The target was a winged helix DNA-binding domain-containing protein from Pseudonocardia, possibly a single domain of it.

Target sequence: MAEPPADARLVPLLLDPTRLRIATALVATDEADFGAVRDRVGLTDSALSTQLKALAAADLITSRREPTGTAGRTWIGLTPQGREQVGAHIMALREIGSDASPGGPGHA

Starting minibinder sequence: SAAEALVSTYIRIVLRLYPGLDEDERIREYANLLEIIRIVFDEEEREELIDALLAYLRENNPRGYRVIARKWERVR

Predicted starting complex, target first:
């Protein structure tokens, strides 16, 4: 049954470190303000917007705008699929980086 | 080693997705892996994995080694 699941669990879009950094910033919260994400990952507005378009096209994130009473804030969150896939991606990387160690009972 | 397994797995997946990477593109993927290690692994694990990645590159891609070592020195 289960063969090396790392290949099956890695998300191609998240092999880009900038998109991975955005995704991990969103794991910790239900929603995050666009400006807060931008500042945390160190991007310009246009660069973040471009990355969010790619993530949204893969159904990993969604966004919403608040009504005009708050100056048009944009909120970003992981979709349920996105939360599952980002978590699986990170876990797969950790498994590969830890399981590769011959640190079992007979480690050198 | 951990770095050898992670590097080989990462590169195998990348080559399946993007066949025909040239040398410059391959070095760029090693830089991406460095950053992924920095994002995903704890500080102690990160140091060990990156040291092993650099040792691998010194043996297998000396140009890649110089690029990645310089990057790591800047962000360490």
């Amino acid at each position: 049954m289960a063969e090396p699941p790392a290949d099956a669990r890695l998300v191609p879009l998240l092999l880009d470190p900038t998109r991975l950094r955005i995704a991990t910033a969103l794991v910790a919260t239900d929603e995050a303000d666009f400006g807060a994400v931008r500042d945390r990952v160190g991007l310009t507005d246009s660069a973040l917007s471009t990355q969010l378009k790619a993530l949204a096209a893969a159904d990993l994130i969604t966004s919403r705008r608040e009504p005009t009473g708050t100056a048009g804030r944009t909120w970003i969150g992981l979709t349920p699929q996105g939360r599952e896939q980002v978590g699986a991606h990170i876990m797969a990387l950790r498994e590969i980086g830890s399981d590769a160690s011959p640190g079992g009972p007979g480690h050198a | 080693s951990a770095a050898e397994a992670l590097v080989s797995t990462y590169i195998r997946i990348v080559l399946r997705l993007y066949p025909g990477l040239d040398e410059d593109e391959r070095i760029r993927e090693y830089a991406n892996l460095l950053e992924i290690i920095r994002i995903v692994f704890d500080e102690e694990e990160r140091e060990e994995l990156i040291d092993a990645l650099l040792a691998y590159l010194r043996e297998n891609n000396p140009r890649g080694y110089r690029v990645i070592a310089r990057k790591w020195e800047r962000v360490r």

All structures and outcomes below were computed predictions, and none was measured in a laboratory.

## Design 1: L17Y

L17Y tied with the starting binder in predicted binding, so the latter remained the incumbent. In the binder's first helix, leucine and tyrosine both rested against target P12, suggesting room for a ring. Elsewhere, binder A2 gained contact with target D99, while binder I36 lost target L93.

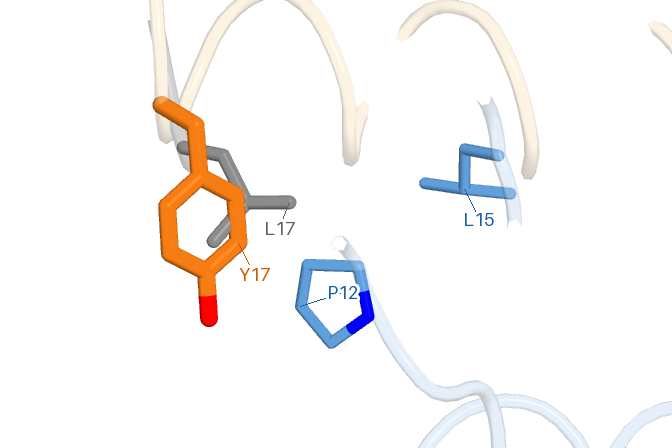
L17Y beside target P12 and L15, with the old side chain in gray, the new one in orange and target residues in blue. In every panel, a dashed line is a polar contact in that particular model; only those that persist from model to model count as bonds in the text.

## Design 2: I39M

The complex bearing I39M was predicted to be looser than the incumbent's. Methionine kept the contacts that isoleucine had made from the second helix with target P17, L20 and R21, and binder R38 no longer lay close to the like-charged target R21. Neither observation explained the decline, although a flexible, unbranched chain may have fitted less snugly.

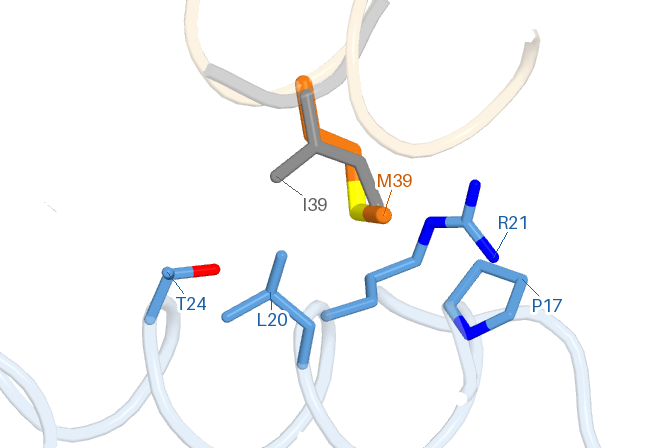
I39M with target P17, L20, R21 and T24.

## Design 3: V40Q

V40Q sharply lowered predicted affinity. Valine, at the end of the second helix, had lain against target L93 and R94, with a backbone hydrogen bond to R94. Glutamine kept that bond and the L93 contact but no longer nestled against R94, instead reaching target L20 and I90 and hydrogen bonding to target T24. The new bond probably could not repay the cost of placing a polar amide among nonpolar side chains.

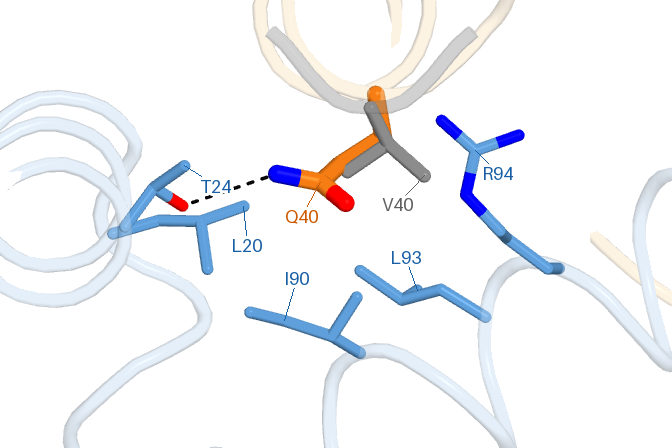
V40Q with target L20, T24, I90, L93 and R94.

## Design 4: N32F

The N32F variant was dropped, as it was predicted to bind far worse. Asparagine in the second helix had touched target P17, whereas the variant could not be placed reliably on the target. The ring may have been too bulky, or the polar amide may have been needed.

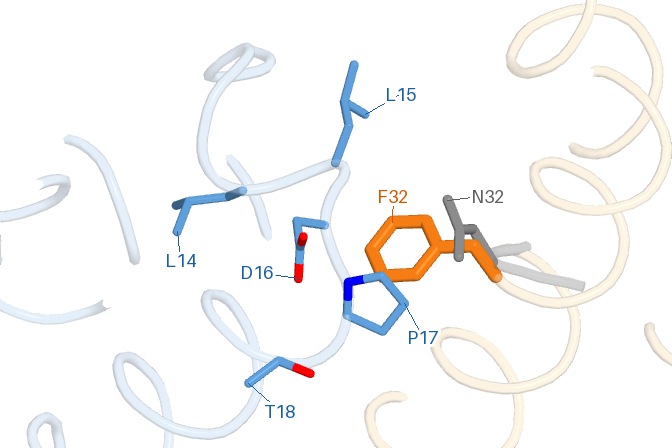
N32F laid onto the earlier design's pose, with target L14, L15, D16, P17 and T18.

## Design 5: F41D

Between F41D and the incumbent, predicted binding favored the incumbent by a wide margin. From the loop after the second helix, phenylalanine had covered target R94 and G97; with aspartate, no dependable binding mode emerged. Glycine leaves the helix backbone exposed to a flat ring, and a short, charged side chain presumably could not replace that contact, even near an arginine.

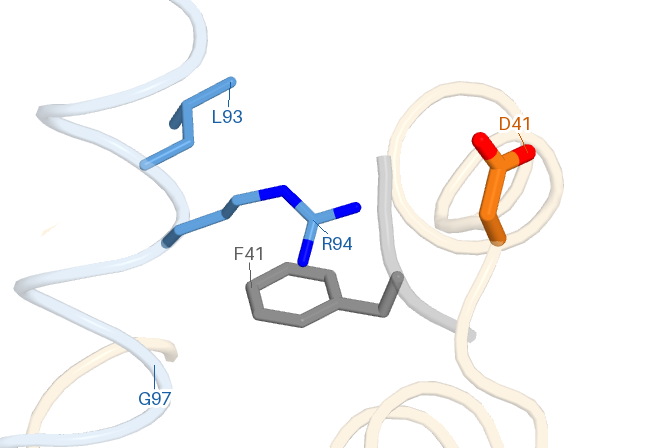
F41D laid onto the earlier design's pose, with target L93, R94 and G97.

## Design 6: E48A

With E48A, the modelled complex was about as tight as the incumbent's, and the change was not kept. Neither residue at this third-helix position made a lasting contact with the target, so the glutamate appeared dispensable. As with L17Y, binder A2 picked up target D99 and binder I36 let go of target L93.

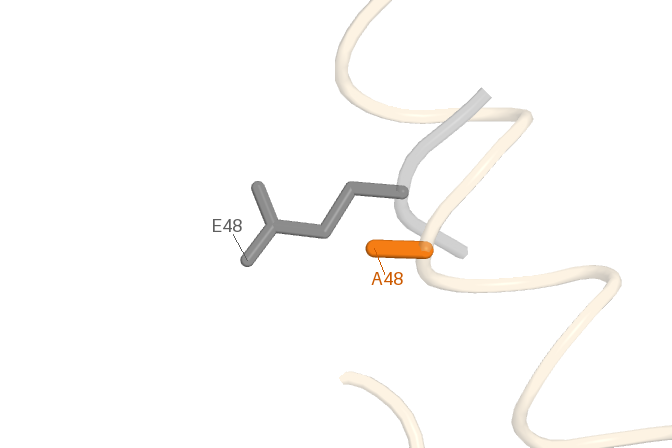
E48A, with no target residue close enough to be drawn.

## Design 7: I39A

Computed affinity fell steeply with I39A. The variant had no well-defined position on the target, probably because a lone methyl group could not span target P17, L20 and R21 as isoleucine had.

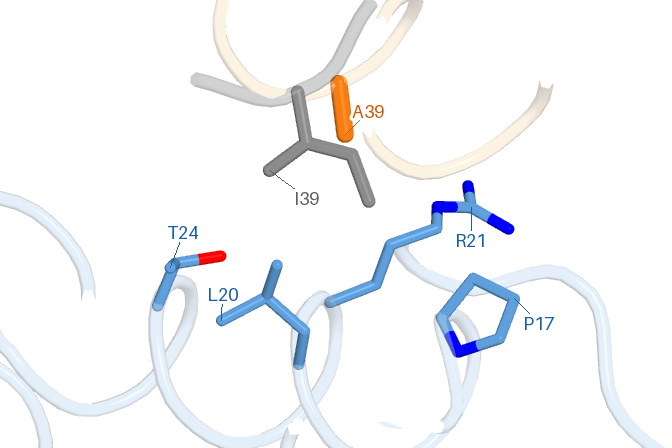
I39A with target P17, L20, R21 and T24.

## Design 8: N32V

The N32V variant was set aside as a much weaker predicted binder. Valine is close to asparagine in size, yet the arrangement that had held this position against target P17 gave way to an uncertain one. Bulk alone therefore seemed unlikely to explain both changes here, and the shared loss of the amide was a plausible cause.

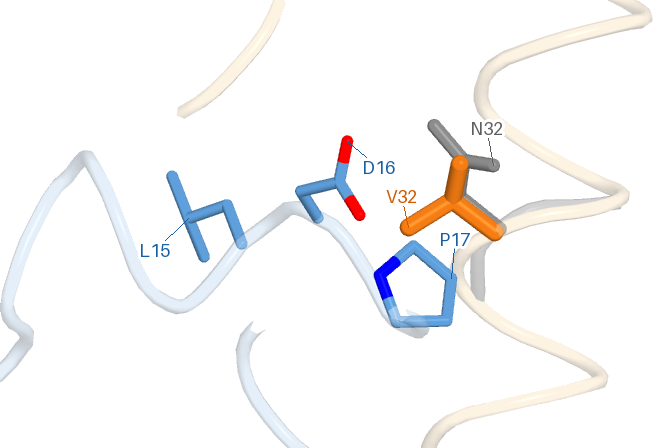
N32V laid onto the earlier design's pose, with target L15, D16 and P17.

## Design 9: Y65R

Y65R had the advantage over the incumbent in predicted binding and replaced it. Neither tyrosine nor arginine, in the fourth helix, touched the target consistently. Binder I13 lost contact with target L10, and binder I36 with target L93, so the contacts did not account for the gain. An indirect effect on the binder's fold or charge was possible.

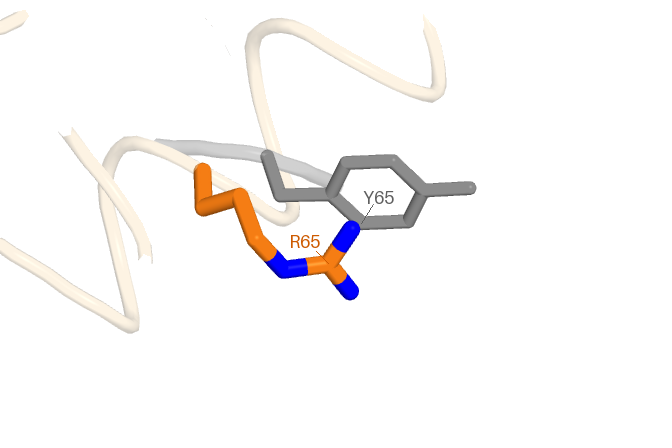
Y65R, with no target residue close enough to be drawn.

## Design 10: L49A

Adding L49A to the Y65R incumbent gave a complex expected to be far looser. Leucine in the third helix had leaned on target G97, and the alanine variant found no convincing placement. The shorter side chain may have forfeited that contact and also weakened the packing between the binder's own helices.

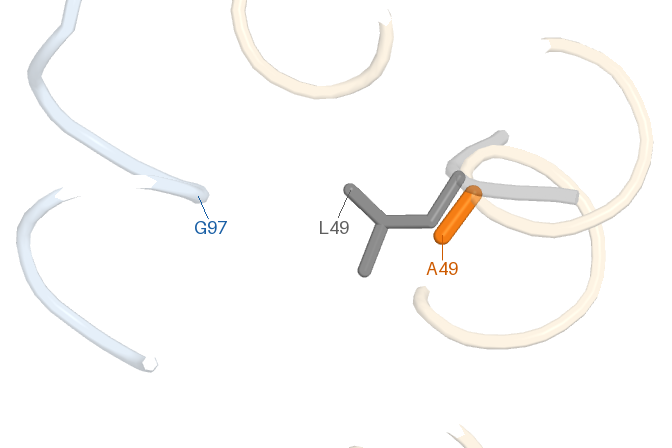
L49A with target G97.

## Design 11: V40A

V40A brought a large drop in predicted affinity. The backbone hydrogen bond to target R94 survived, but valine's nonpolar contacts with target L93 and R94 disappeared, and binder L17 lost target P12. Together with V40Q, this suggested that the bond was insufficient without a well-fitting nonpolar side chain.

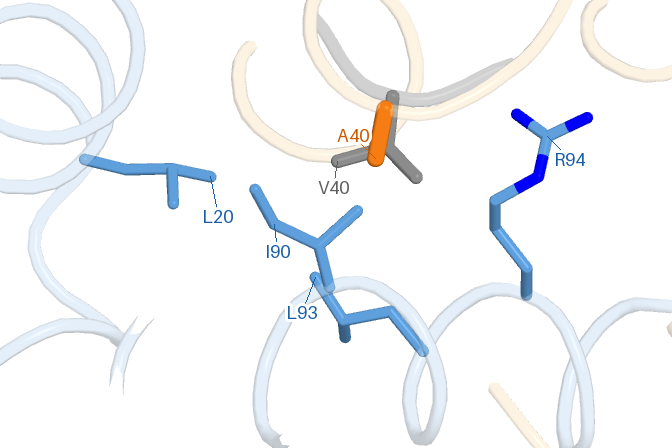
V40A with target L20, I90, L93 and R94.

## Design 12: L17Y

The L17Y variant, now built on Y65R, was discarded because it was predicted to bind much more weakly. Tyrosine again preserved leucine's contact with target P12, leaving the loss unexplained. The same change had been neutral in the starting binder, so its tolerance apparently depended on the surrounding sequence.

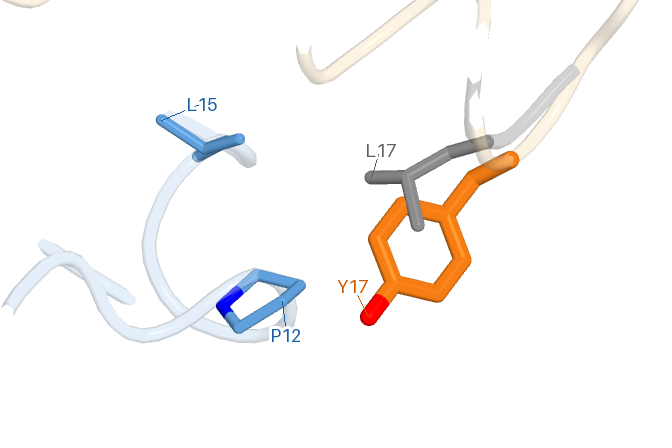
L17Y with target P12 and L15.

## Design 13: E48R

Against the incumbent, E48R came out ahead in computed binding and was carried forward with Y65R. Like glutamate, arginine had no persistent partner on the target, so contacts offered no explanation. Since alanine had been neutral here in the starting binder, the gain may have come from adding a positive charge or arginine's long side chain, rather than simply removing the acid.

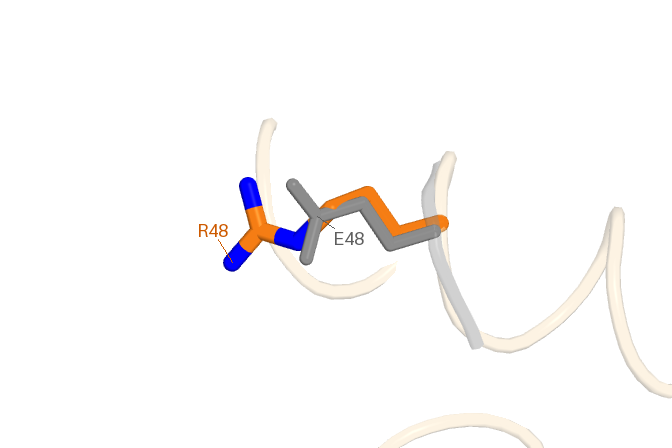
E48R, with no target residue close enough to be drawn.

## Design 14: I39K

The complex bearing I39K was predicted to be much looser than that of the E48R/Y65R incumbent. Isoleucine's fit against target P17, L20 and R21 was replaced by no reliable docking. Lysine would have brought a positive charge to a largely nonpolar patch beside target R21, and, like methionine and alanine, it lacked isoleucine's branched shape.

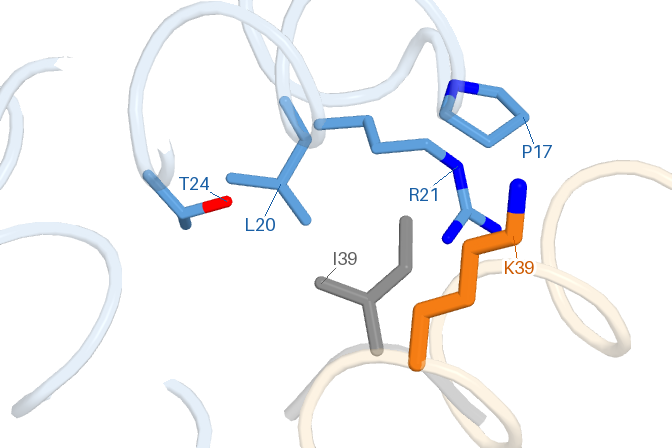
I39K laid onto the earlier design's pose, with target P17, L20, R21 and T24.

## Design 15: F41L

Predicted affinity declined greatly with F41L. In the incumbent, phenylalanine had spread across target L93, R94 and G97, but the leucine variant's placement was uncertain. Because both leucine and aspartate fared poorly, the site appeared to need a broad aromatic face, with hydrophobicity alone being insufficient.

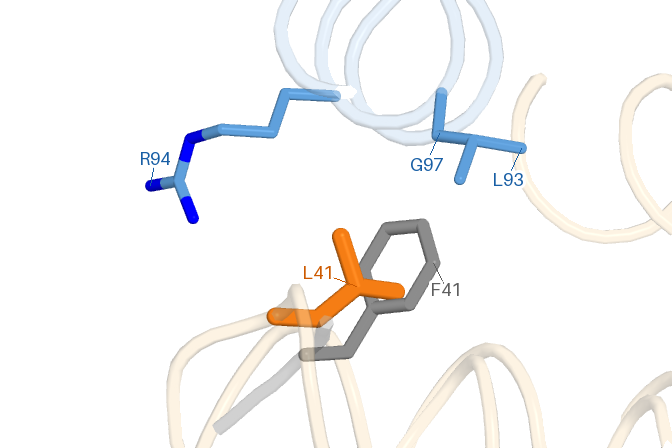
F41L with target L93, R94 and G97.

## Design 16: D51S

The D51S variant neither gained nor lost in predicted binding, and the incumbent stood. Neither aspartate nor serine engaged the target steadily from this third-helix position. As with E48A, merely removing an acid outside the interface made no evident difference.

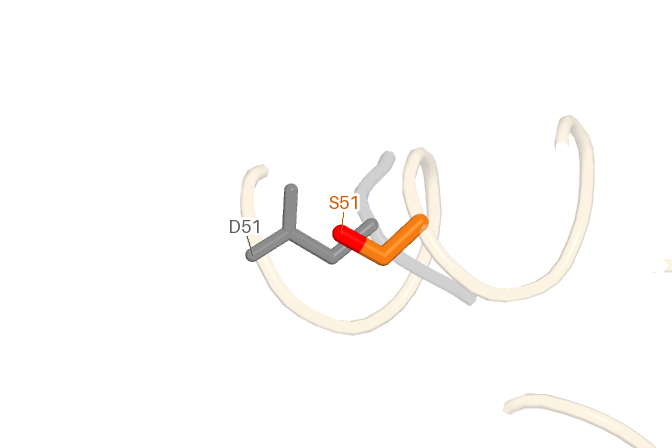
D51S, with no target residue close enough to be drawn.

## What the predictions favored

The best design overall was E48R/Y65R, which had a confidently modelled interface and was predicted to bind better than the starting binder.

Final sequence: SAAEALVSTYIRIVLRLYPGLDEDERIREYANLLEIIRIVFDEEERERLIDALLAYLRENNPRGRRVIARKWERVR

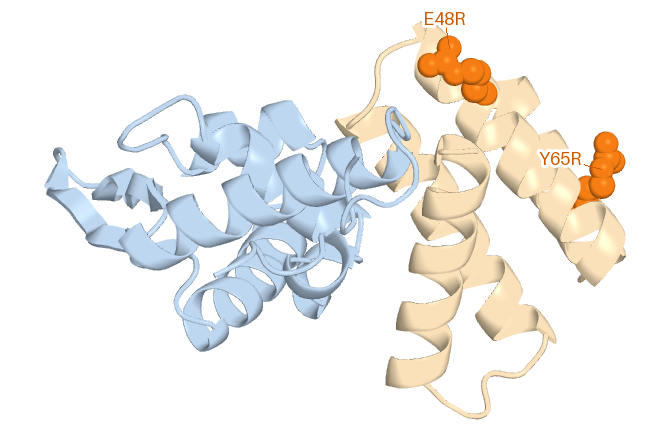
The final complex, with the target in pale blue, the binder in pale orange and the E48R/Y65R side chains as orange spheres.

The predictions favored preserving the binder's second helix and the following loop. The target appeared to want a branched nonpolar residue at binder position 39 against its P17, L20 and R21, a compact nonpolar one at 40 against its L93 and R94, and an aromatic ring at 41 over its L93, R94 and G97. Asparagine was preferred at binder position 32, beside target P17. Leucine was the safer choice at binder positions 17 and 49, although the latter's target contact was not seen in the final model.

Other contacts in that model went untested. Binder I36 met target L15, P17 and L20, binder L6 and T9 met target I96, binder Y10 met target L15, and binder A2 lay along target G97 to D99. Salt bridges joined binder R12 to target D7 and binder E35 to target R21.

The predictions disfavored smaller, polar or charged side chains at binder positions 39 to 41, nonpolar ones at 32, and even the conservative changes I39M and F41L. The only predicted gains came from arginines outside the interface, for reasons the contacts did not reveal.